# An antibody Fv against a Bradyrhizobium HTH crp-type protein

The binder covered a surface of helices, short strands and connecting loops on an HTH crp-type domain-containing protein from an unclassified Bradyrhizobium. The binding effects described here, like the structures behind them, were computed rather than measured.

Target sequence: MRFGADMLTLPPTQRVAARLLAIAEVTARLDALPLSQQALGEMTGLTRKTINAVLRRLQADKVLLCDYRQIEIRDVDRLREIARLLT

Starting Fv: VH: QVQLQQSGPGLVKPSQTLSLTCGISGDSISSTSSLWNWLRQSPSRGLEWLGRTALRSKWRNDYAVSMKSRITINPDTSRNQFSLQLNSVTPEDTAVYYCARIYSEELEDPATLEAVWGRGTLVTVSS VL: QSVLTQPPSASGTPGQRVTISCSGSSSNIGLLDVNWYQQVPGKPPKLLIYYNDDRPSGVSDRFSGSKSGTSASLAISGLQSEDEADYYCEAYDSSLRGLVFGGGTKLTVL

Folding the sequences together gives this model.
Amino acid sequence: MRFGADMLTLPPTQRVAARLLAIAEVTARLDALPLSQQALGEMTGLTRKTINAVLRRLQADKVLLCDYRQIEIRDVDRLREIARLLT
Amino acid sequence: QVQLQQSGPGLVKPSQTLSLTCGISGDSISSTSSLWNWLRQSPSRGLEWLGRTALRSKWRNDYAVSMKSRITINPDTSRNQFSLQLNSVTPEDTAVYYCARIYSEELEDPATLEAVWGRGTLVTVSS
Amino acid sequence: QSVLTQPPSASGTPGQRVTISCSGSSSNIGLLDVNWYQQVPGKPPKLLIYYNDDRPSGVSDRFSGSKSGTSASLAISGLQSEDEADYYCEAYDSSLRGLVFGGGTKLTVL
Repeated sequence: MRFGADMLTLPPTQRVAARLLAIAEVTARLDALPLSQQALGEMTGLTRKTINAVLRRLQADKVLLCDYRQIEIRDVDRLREIARLLT
Repeated sequence: QVQLQQSGPGLVKPSQTLSLTCGISGDSISSTSSLWNWLRQSPSRGLEWLGRTALRSKWRNDYAVSMKSRITINPDTSRNQFSLQLNSVTPEDTAVYYCARIYSEELEDPATLEAVWGRGTLVTVSS
Repeated sequence: QSVLTQPPSASGTPGQRVTISCSGSSSNIGLLDVNWYQQVPGKPPKLLIYYNDDRPSGVSDRFSGSKSGTSASLAISGLQSEDEADYYCEAYDSSLRGLVFGGGTKLTVL
């Protein structure tokens, strides 16, 4: 990021990845982040439809597993790469 | 339609192990979209979640922190049922015990949630 | 004490609108969605509202839910005598790492 941009200027996939990593650091775990699509929407400023599309892609790529009231990060290295990219 | 049939003794003596089973019809315990829960309800503490088992790549168990030292929940795939064992019971464990299925397709649009509860089993802990 | 706080009772007359509040914290309602259950005496709880404001198939649109901050609310419009029941809010609590319920609200239809 070339400016001190806030989360609202990041691409949706990067915003979601960054938020997931931030929560994983605070909770010190990867296997049961207390999250839902609605909670992610509130945190990222993204619509539920956009959140759903991002999560579907990441789950299809085996980066995470989205379950009721929890998300498991299954490939943290790939998620970190996504969070650093400006795409 | 999914239905849950609970069974087990209604009277347990203090210090013994409470054992209940929950039979499942209309779904498989191996469903990767279902969560298989045990709960209880008493006048003094209301509704309490005890724990759950679910198949997510492997069997995962989650227990309430307050119960973790005494509780075991086991799936039985051959009988399509799951059990509750609660060790070292006291009269404070007297409650109506429920099993419940929570079904979720979290990534569907719209996302769906279904809940089905068993009829409940009153378990009294008394000498 | 319940982690989620509900009034112990509520009442209304047929046709009125009644609301039942549920107060929590940043570790539960402020974090994830709220569900509501209806329990008729002698029966198990029945899911009434999920994901804060969605209704299962077969639940009347007289029931609606909302969430703001660390609080949630269940509204029942067009109150009917069969709405007499206990109502419980439910959420996930990250500190307790599990589900928590409100103490319940007994609704009386006068």

Numbering runs sequentially along each chain, without an antibody numbering scheme. Binder residues are marked heavy or light, and all others belong to the target. Each mutant was compared with the parent sequence, meaning the best design up to that point.

## The heavy-chain loops and the target's strands and helices

The binder was first changed by heavy R60I, replacing a CDR-H2 arginine that hydrogen-bonded to Q70 and the backbone of D31. What followed for predicted binding was impairment. Isoleucine found no stable partner, although light D33 gained a hydrogen bond to S36. A hydrocarbon side chain cannot donate hydrogen bonds, which probably explained the loss.

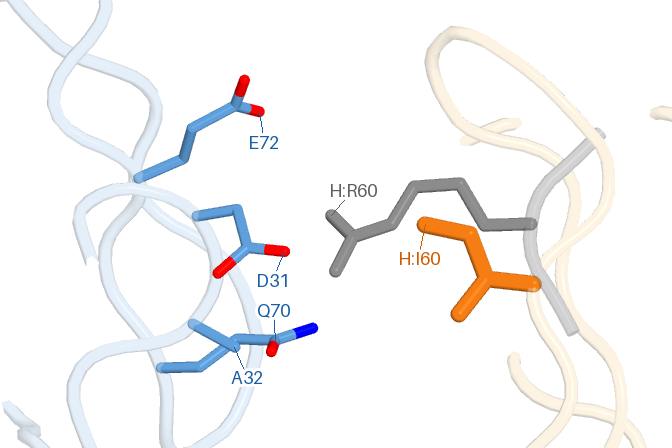
Heavy R60I near D31, Q70 and E72, with the old side chain gray, the new one orange and target residues blue. In every panel, a dashed line is a polar contact in that particular model; the description keeps to bonds found in a majority of the models.

Heavy L107, in CDR-H3, lay against L55, R56, Q59 and C66 while its backbone hydrogen-bonded to N52 and R56. Once heavy L107G was introduced, the predicted interaction weakened sharply, and the binder could not be placed reliably. Glycine removes the side chain and frees the backbone, so both packing and loop shape may have suffered.

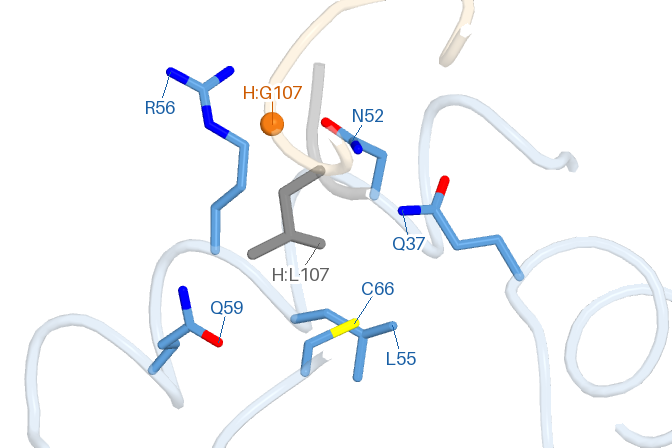
Heavy L107G beside N52, L55, R56, Q59 and C66.

The next mutant combined heavy R52N, heavy L107Y and heavy A111Y. Besides the leucine, these replaced residues that only grazed Q70 and R48, respectively. What we saw in the prediction was looser binding, with an uncertain pose. The tyrosines may have crowded the loop, but no mutation could be singled out.

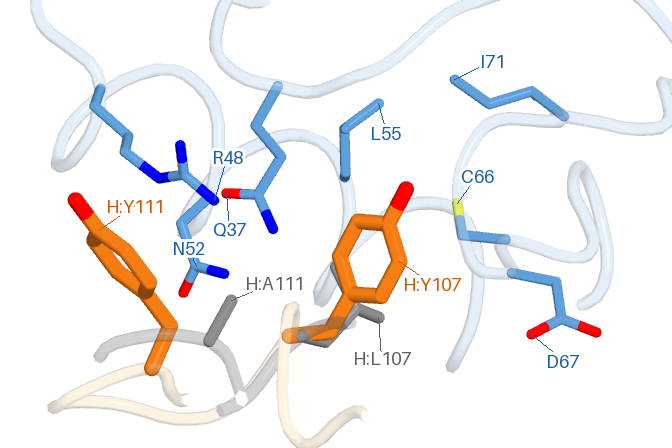
Heavy L107Y and heavy A111Y near R48, N52, L55 and C66.

Heavy S104M, heavy L113V and light L31I came together. Both heavy residues had rested on Y68, and the light leucine on P34. Once this variant was adopted, the binder was predicted to bind much more loosely. No trustworthy pose emerged, so disturbed packing around the Y68 ring remained only a possibility.

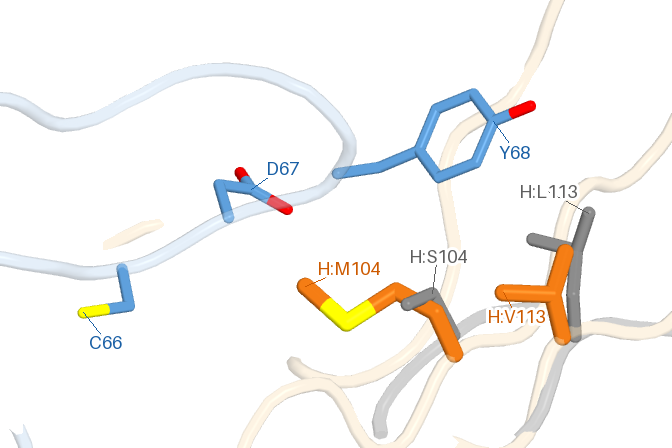
Heavy S104M and heavy L113V near C66, D67 and Y68.

Heavy R60K returned to the arginine that bonded to D31 and Q70. What followed for predicted binding was no net effect, and the parent sequence stayed. Lysine kept those hydrogen bonds and formed a salt bridge with E72. Set beside the isoleucine mutant, this suggested that the site suited a long, positively charged donor.

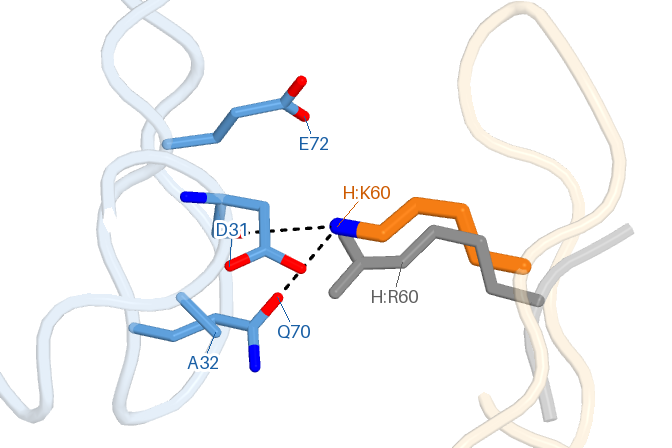
Heavy R60K near D31, Q70 and E72.

Heavy I102N, heavy L107A and light A91P altered an isoleucine against Y68, the leucine against L55 and C66, and an alanine at the edge of R69. Once they were introduced, the modelled interaction weakened greatly and the pose became unreliable. Lost hydrophobic packing was a plausible cause, though proline could also have distorted CDR-L3.

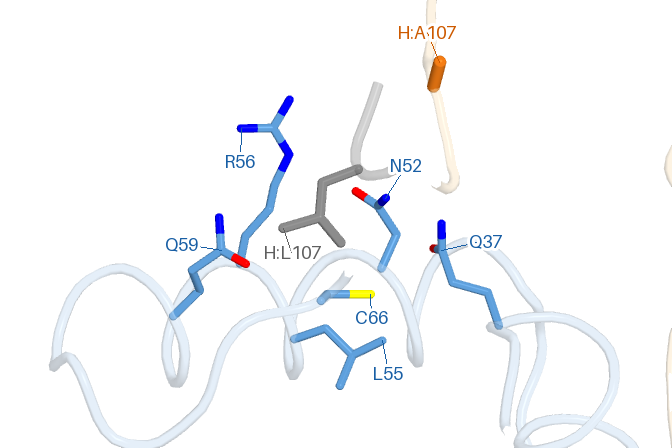
Heavy L107A, overlaid on the parent's pose, beside L55, R56, Q59 and C66.

Heavy S57T, heavy A111P and light S94A changed a serine hydrogen-bonded to R74, an alanine grazing R48 and a serine with no lasting contact. What we saw was tighter predicted binding, and all three entered the parent sequence. Threonine kept the R74 bond, while proline brushed Q37 and R48.

Elsewhere, light D54 gained a salt bridge with R48, and light D33 traded its R69 salt bridge for a hydrogen bond to S36. Heavy S104 eased away from Y68, light N52 lost its bond to Q38, and heavy R60 neared the like-charged R74. Proline may have stiffened CDR-H3, but its contribution was not isolated.

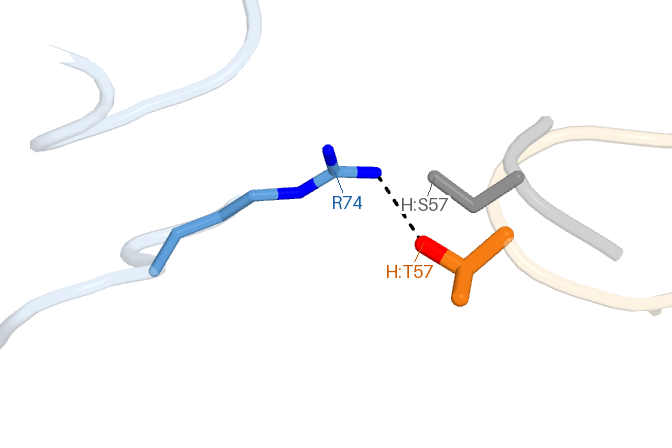
Heavy S57T beside R74.

## Both chains around Y68 and R69

Light E90Q and light A91K altered a CDR-L3 glutamate that formed a salt bridge with R69 and the alanine that skimmed it. With this variant, the binder was predicted to bind more loosely. Glutamine only grazed Y68, and lysine made no stable contact. Heavy E106 and light D33 formed salt bridges with R69, but light L32 left P34 and L35. Removing an acid and adding a base near an arginine was probably unfavorable.

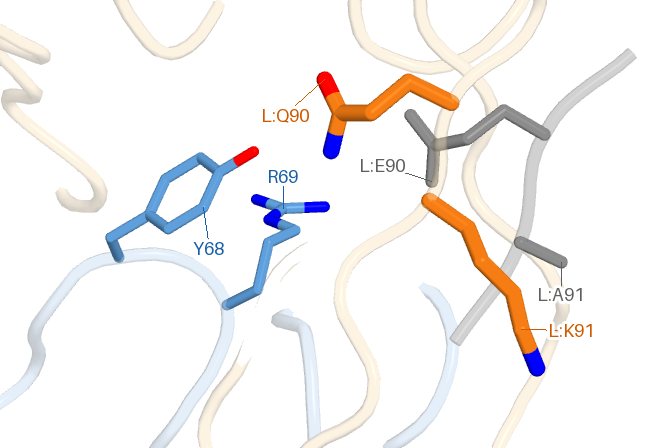
Light E90Q and light A91K near Y68 and R69.

The binder was next changed by heavy P110R and heavy L113N, where proline had brushed R48 and leucine had lain against Y68. What followed was severe predicted impairment, without a dependable pose. Charge repulsion from R48 or loss of nonpolar cover for Y68 could each have contributed.

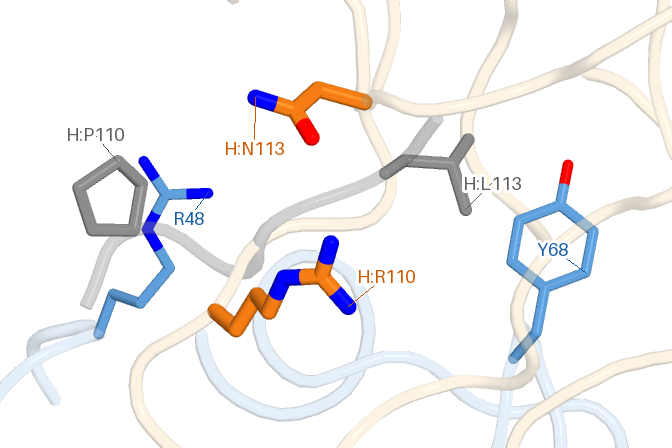
Heavy P110R and heavy L113N, overlaid on the parent's pose, near R48 and Y68.

Heavy R60Y, heavy L107Y and light E90D replaced the arginine now bonded to D31 and E72, the leucine against L55 and C66, and the acid paired with R69. Once they were introduced, the predicted interaction weakened. Heavy Y107 nevertheless kept the leucine's contacts and added hydrogen bonds to Q59 and the L55 backbone, and light D90 still paired with R69. Heavy Y60 bonded only to Q70, and heavy R56 stopped packing against D67. The cost may therefore have arisen in CDR-H2.

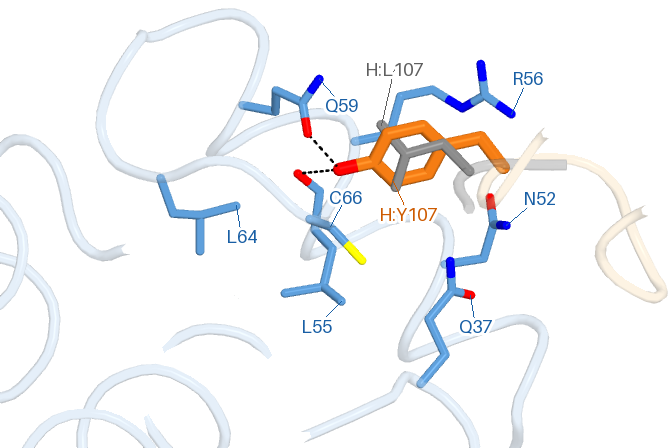
Heavy L107Y beside N52, L55, R56, Q59 and C66.

Heavy S104E and light L32M changed a serine skirting D67 and Y68 and a leucine nestled against P34, L35 and R69. What we saw in the model was much looser binding and no secure placement. Glutamate may have been repelled by D67, or flexible methionine may have fitted less well.

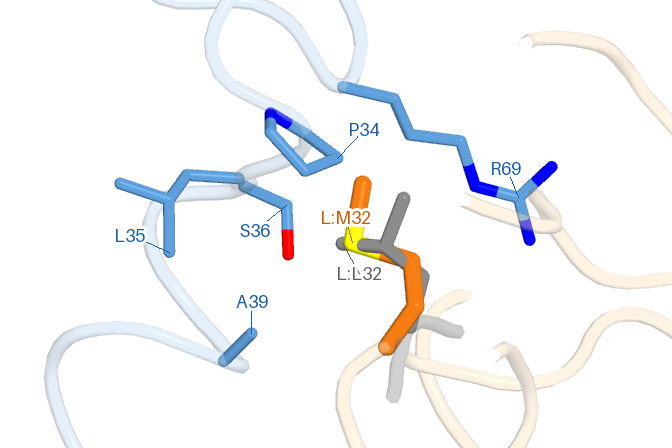
Light L32M near P34, L35, S36 and R69.

Heavy L107I, heavy E108D and light L99R affected the leucine against L55 and C66, its neighbor whose backbone bonded to N52, and a leucine at the fringe of R69. Once this variant was adopted, the binder was expected to bind far more loosely, and its pose was uncertain. The heavy mutations were conservative but changed side-chain shape, while the new arginine may have repelled R69.

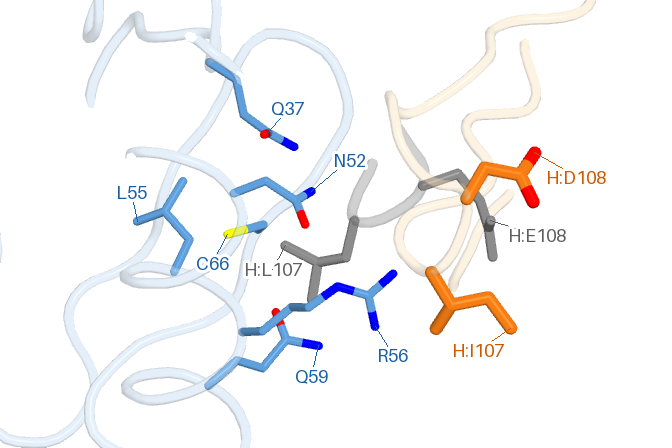
Heavy L107I and heavy E108D, overlaid on the parent's pose, near N52, L55, R56 and C66.

Heavy E106 lay along C66, D67 and Y68, its backbone bonded to Q37, and light N35 hydrogen-bonded to Y68 and R69. The binder was changed by heavy E106R and light N35E. What followed was a large predicted impairment, with no reliable pose. Both altered the charge in a closely packed region, which may have disrupted its hydrogen bonds.

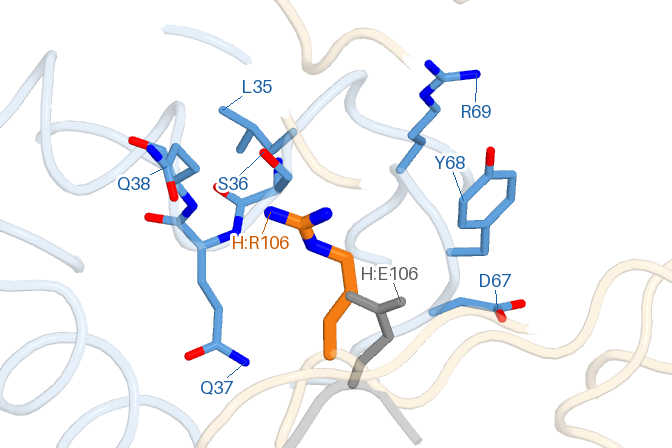
Heavy E106R, overlaid on the parent's pose, near Q37, D67, Y68 and R69.

## CDR-H3 and the neighboring light-chain loops

Heavy T112 had no persistent contact with the target. Once heavy T112I was introduced, the predicted interaction strengthened, and the mutation joined the parent sequence. Isoleucine made no lasting contact either, so the contacts did not explain the gain. An effect on the loop's own packing was conceivable.

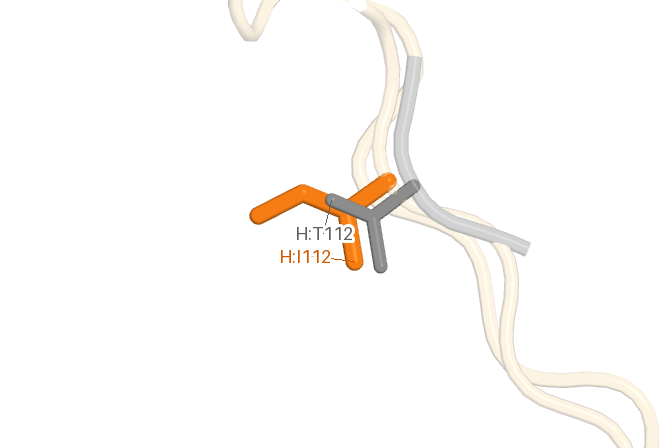
Heavy T112I, with no target residue close enough to be drawn.

Light L31V and light D53N changed a leucine that by now only grazed A39 and an aspartate without a steady partner. What we saw was tighter predicted binding, and both were carried forward. Valine brushed P34 and A39, asparagine stayed unengaged, and heavy E106 lost its packing against C66. These shifts offered no clear explanation.

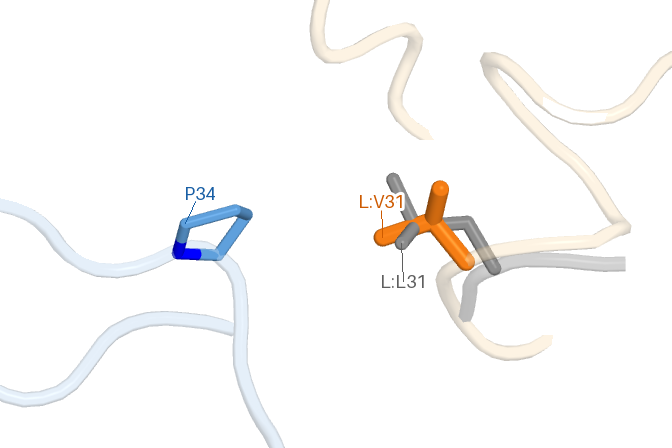
Light L31V near P34.

Light N52H replaced a CDR-L2 asparagine that lightly touched Q38 and E42. With this variant, the binder was predicted to bind more loosely. Histidine packed against Q38, while heavy R60 came near the like-charged R74. The ring may have nudged the binder out of position, so added contact did not guarantee a gain.

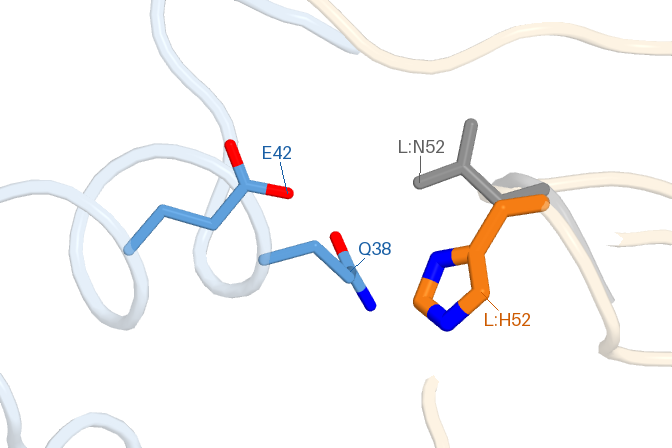
Light N52H near Q38 and E42.

The binder was then changed by heavy E106S and light D33G. The glutamate had lain along D67 and Y68, and the aspartate had bonded to S36 and, through its backbone, to R69. What followed was a steep predicted impairment. Serine kept the backbone bond to Q37 and added bonds to the D67 and Y68 backbones, and heavy E108 paired with R56. However, glycine merely grazed R69, and heavy P111 lost its packing on R48. Losing the aspartate's bonds may have mattered, although the mutations were not separated.

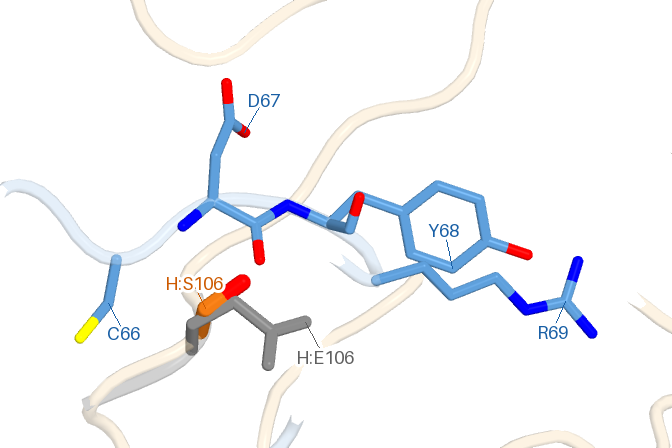
Heavy E106S near C66, D67, Y68 and R69.

Heavy E108Y, heavy P111L and light A94Y replaced the glutamate whose backbone bonded to N52, the proline resting on R48 and an alanine with no stable contact. Once they were introduced, the predicted interaction weakened greatly, leaving the pose in doubt. Added bulk or loss of the proline's constraint may have reshaped CDR-H3.

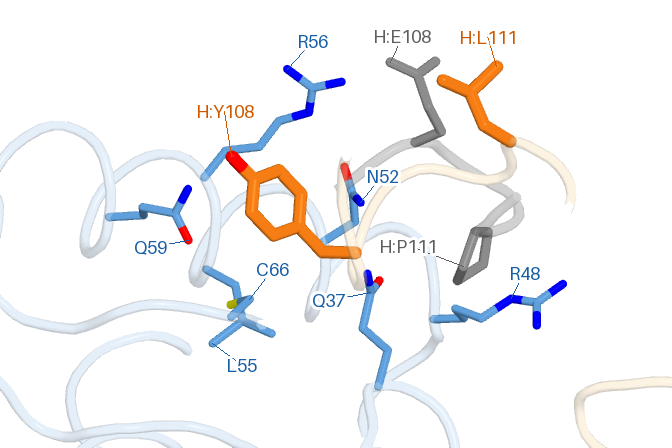
Heavy E108Y and heavy P111L, overlaid on the parent's pose, near R48, N52 and R56.

## The whole interface

The best design carried heavy S57T, A111P and T112I, with light L31V, D53N and S94A. Its interface was modelled confidently, and its predicted binding was far better than that of the starting Fv.

Final Fv: VH: QVQLQQSGPGLVKPSQTLSLTCGISGDSISSTSSLWNWLRQSPSRGLEWLGRTALRTKWRNDYAVSMKSRITINPDTSRNQFSLQLNSVTPEDTAVYYCARIYSEELEDPPILEAVWGRGTLVTVSS VL: QSVLTQPPSASGTPGQRVTISCSGSSSNIGVLDVNWYQQVPGKPPKLLIYYNNDRPSGVSDRFSGSKSGTSASLAISGLQSEDEADYYCEAYDASLRGLVFGGGTKLTVL

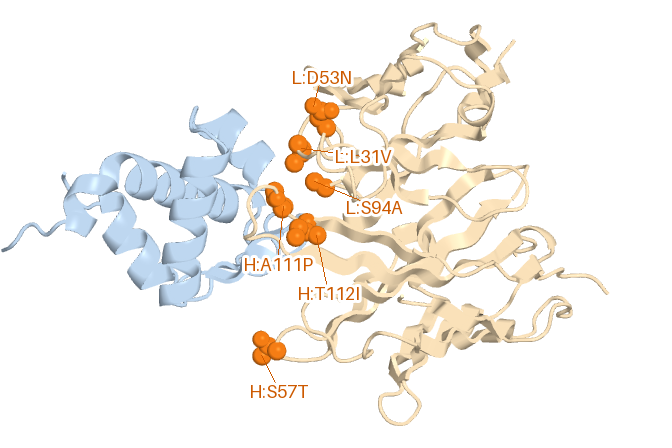
The final complex, with the target pale blue, the binder pale orange and side chains that differ from the start as orange spheres.

The predictions favored keeping the central contacts and making modest changes around them. They favored leucine at heavy 107, against L55, R56, Q59 and C66, and a long basic side chain at heavy 60, near D31 and E72. Other preferences rested on combined mutations or the modelled structure and were less certain. Target Y68 was best served by nonpolar heavy L35, I102 and L113, and R69 by an acid at light 90 and hydrogen bonds from light D33 and N35. Light L32 covered P34 and L35, heavy E106 and E108 made backbone bonds to Q37 and N52, and heavy P111 rested on R48. Salt bridges joined heavy R56 to D67, light D54 to R48 and light K67 to E42.

The predictions argued against glycine at heavy 107, isoleucine at heavy 60 and histidine at light 52. More tentatively, they disfavored new positive charge near R48 or R69, polar replacements for the nonpolar residues around Y68, and bulky additions to the contacting part of CDR-H3.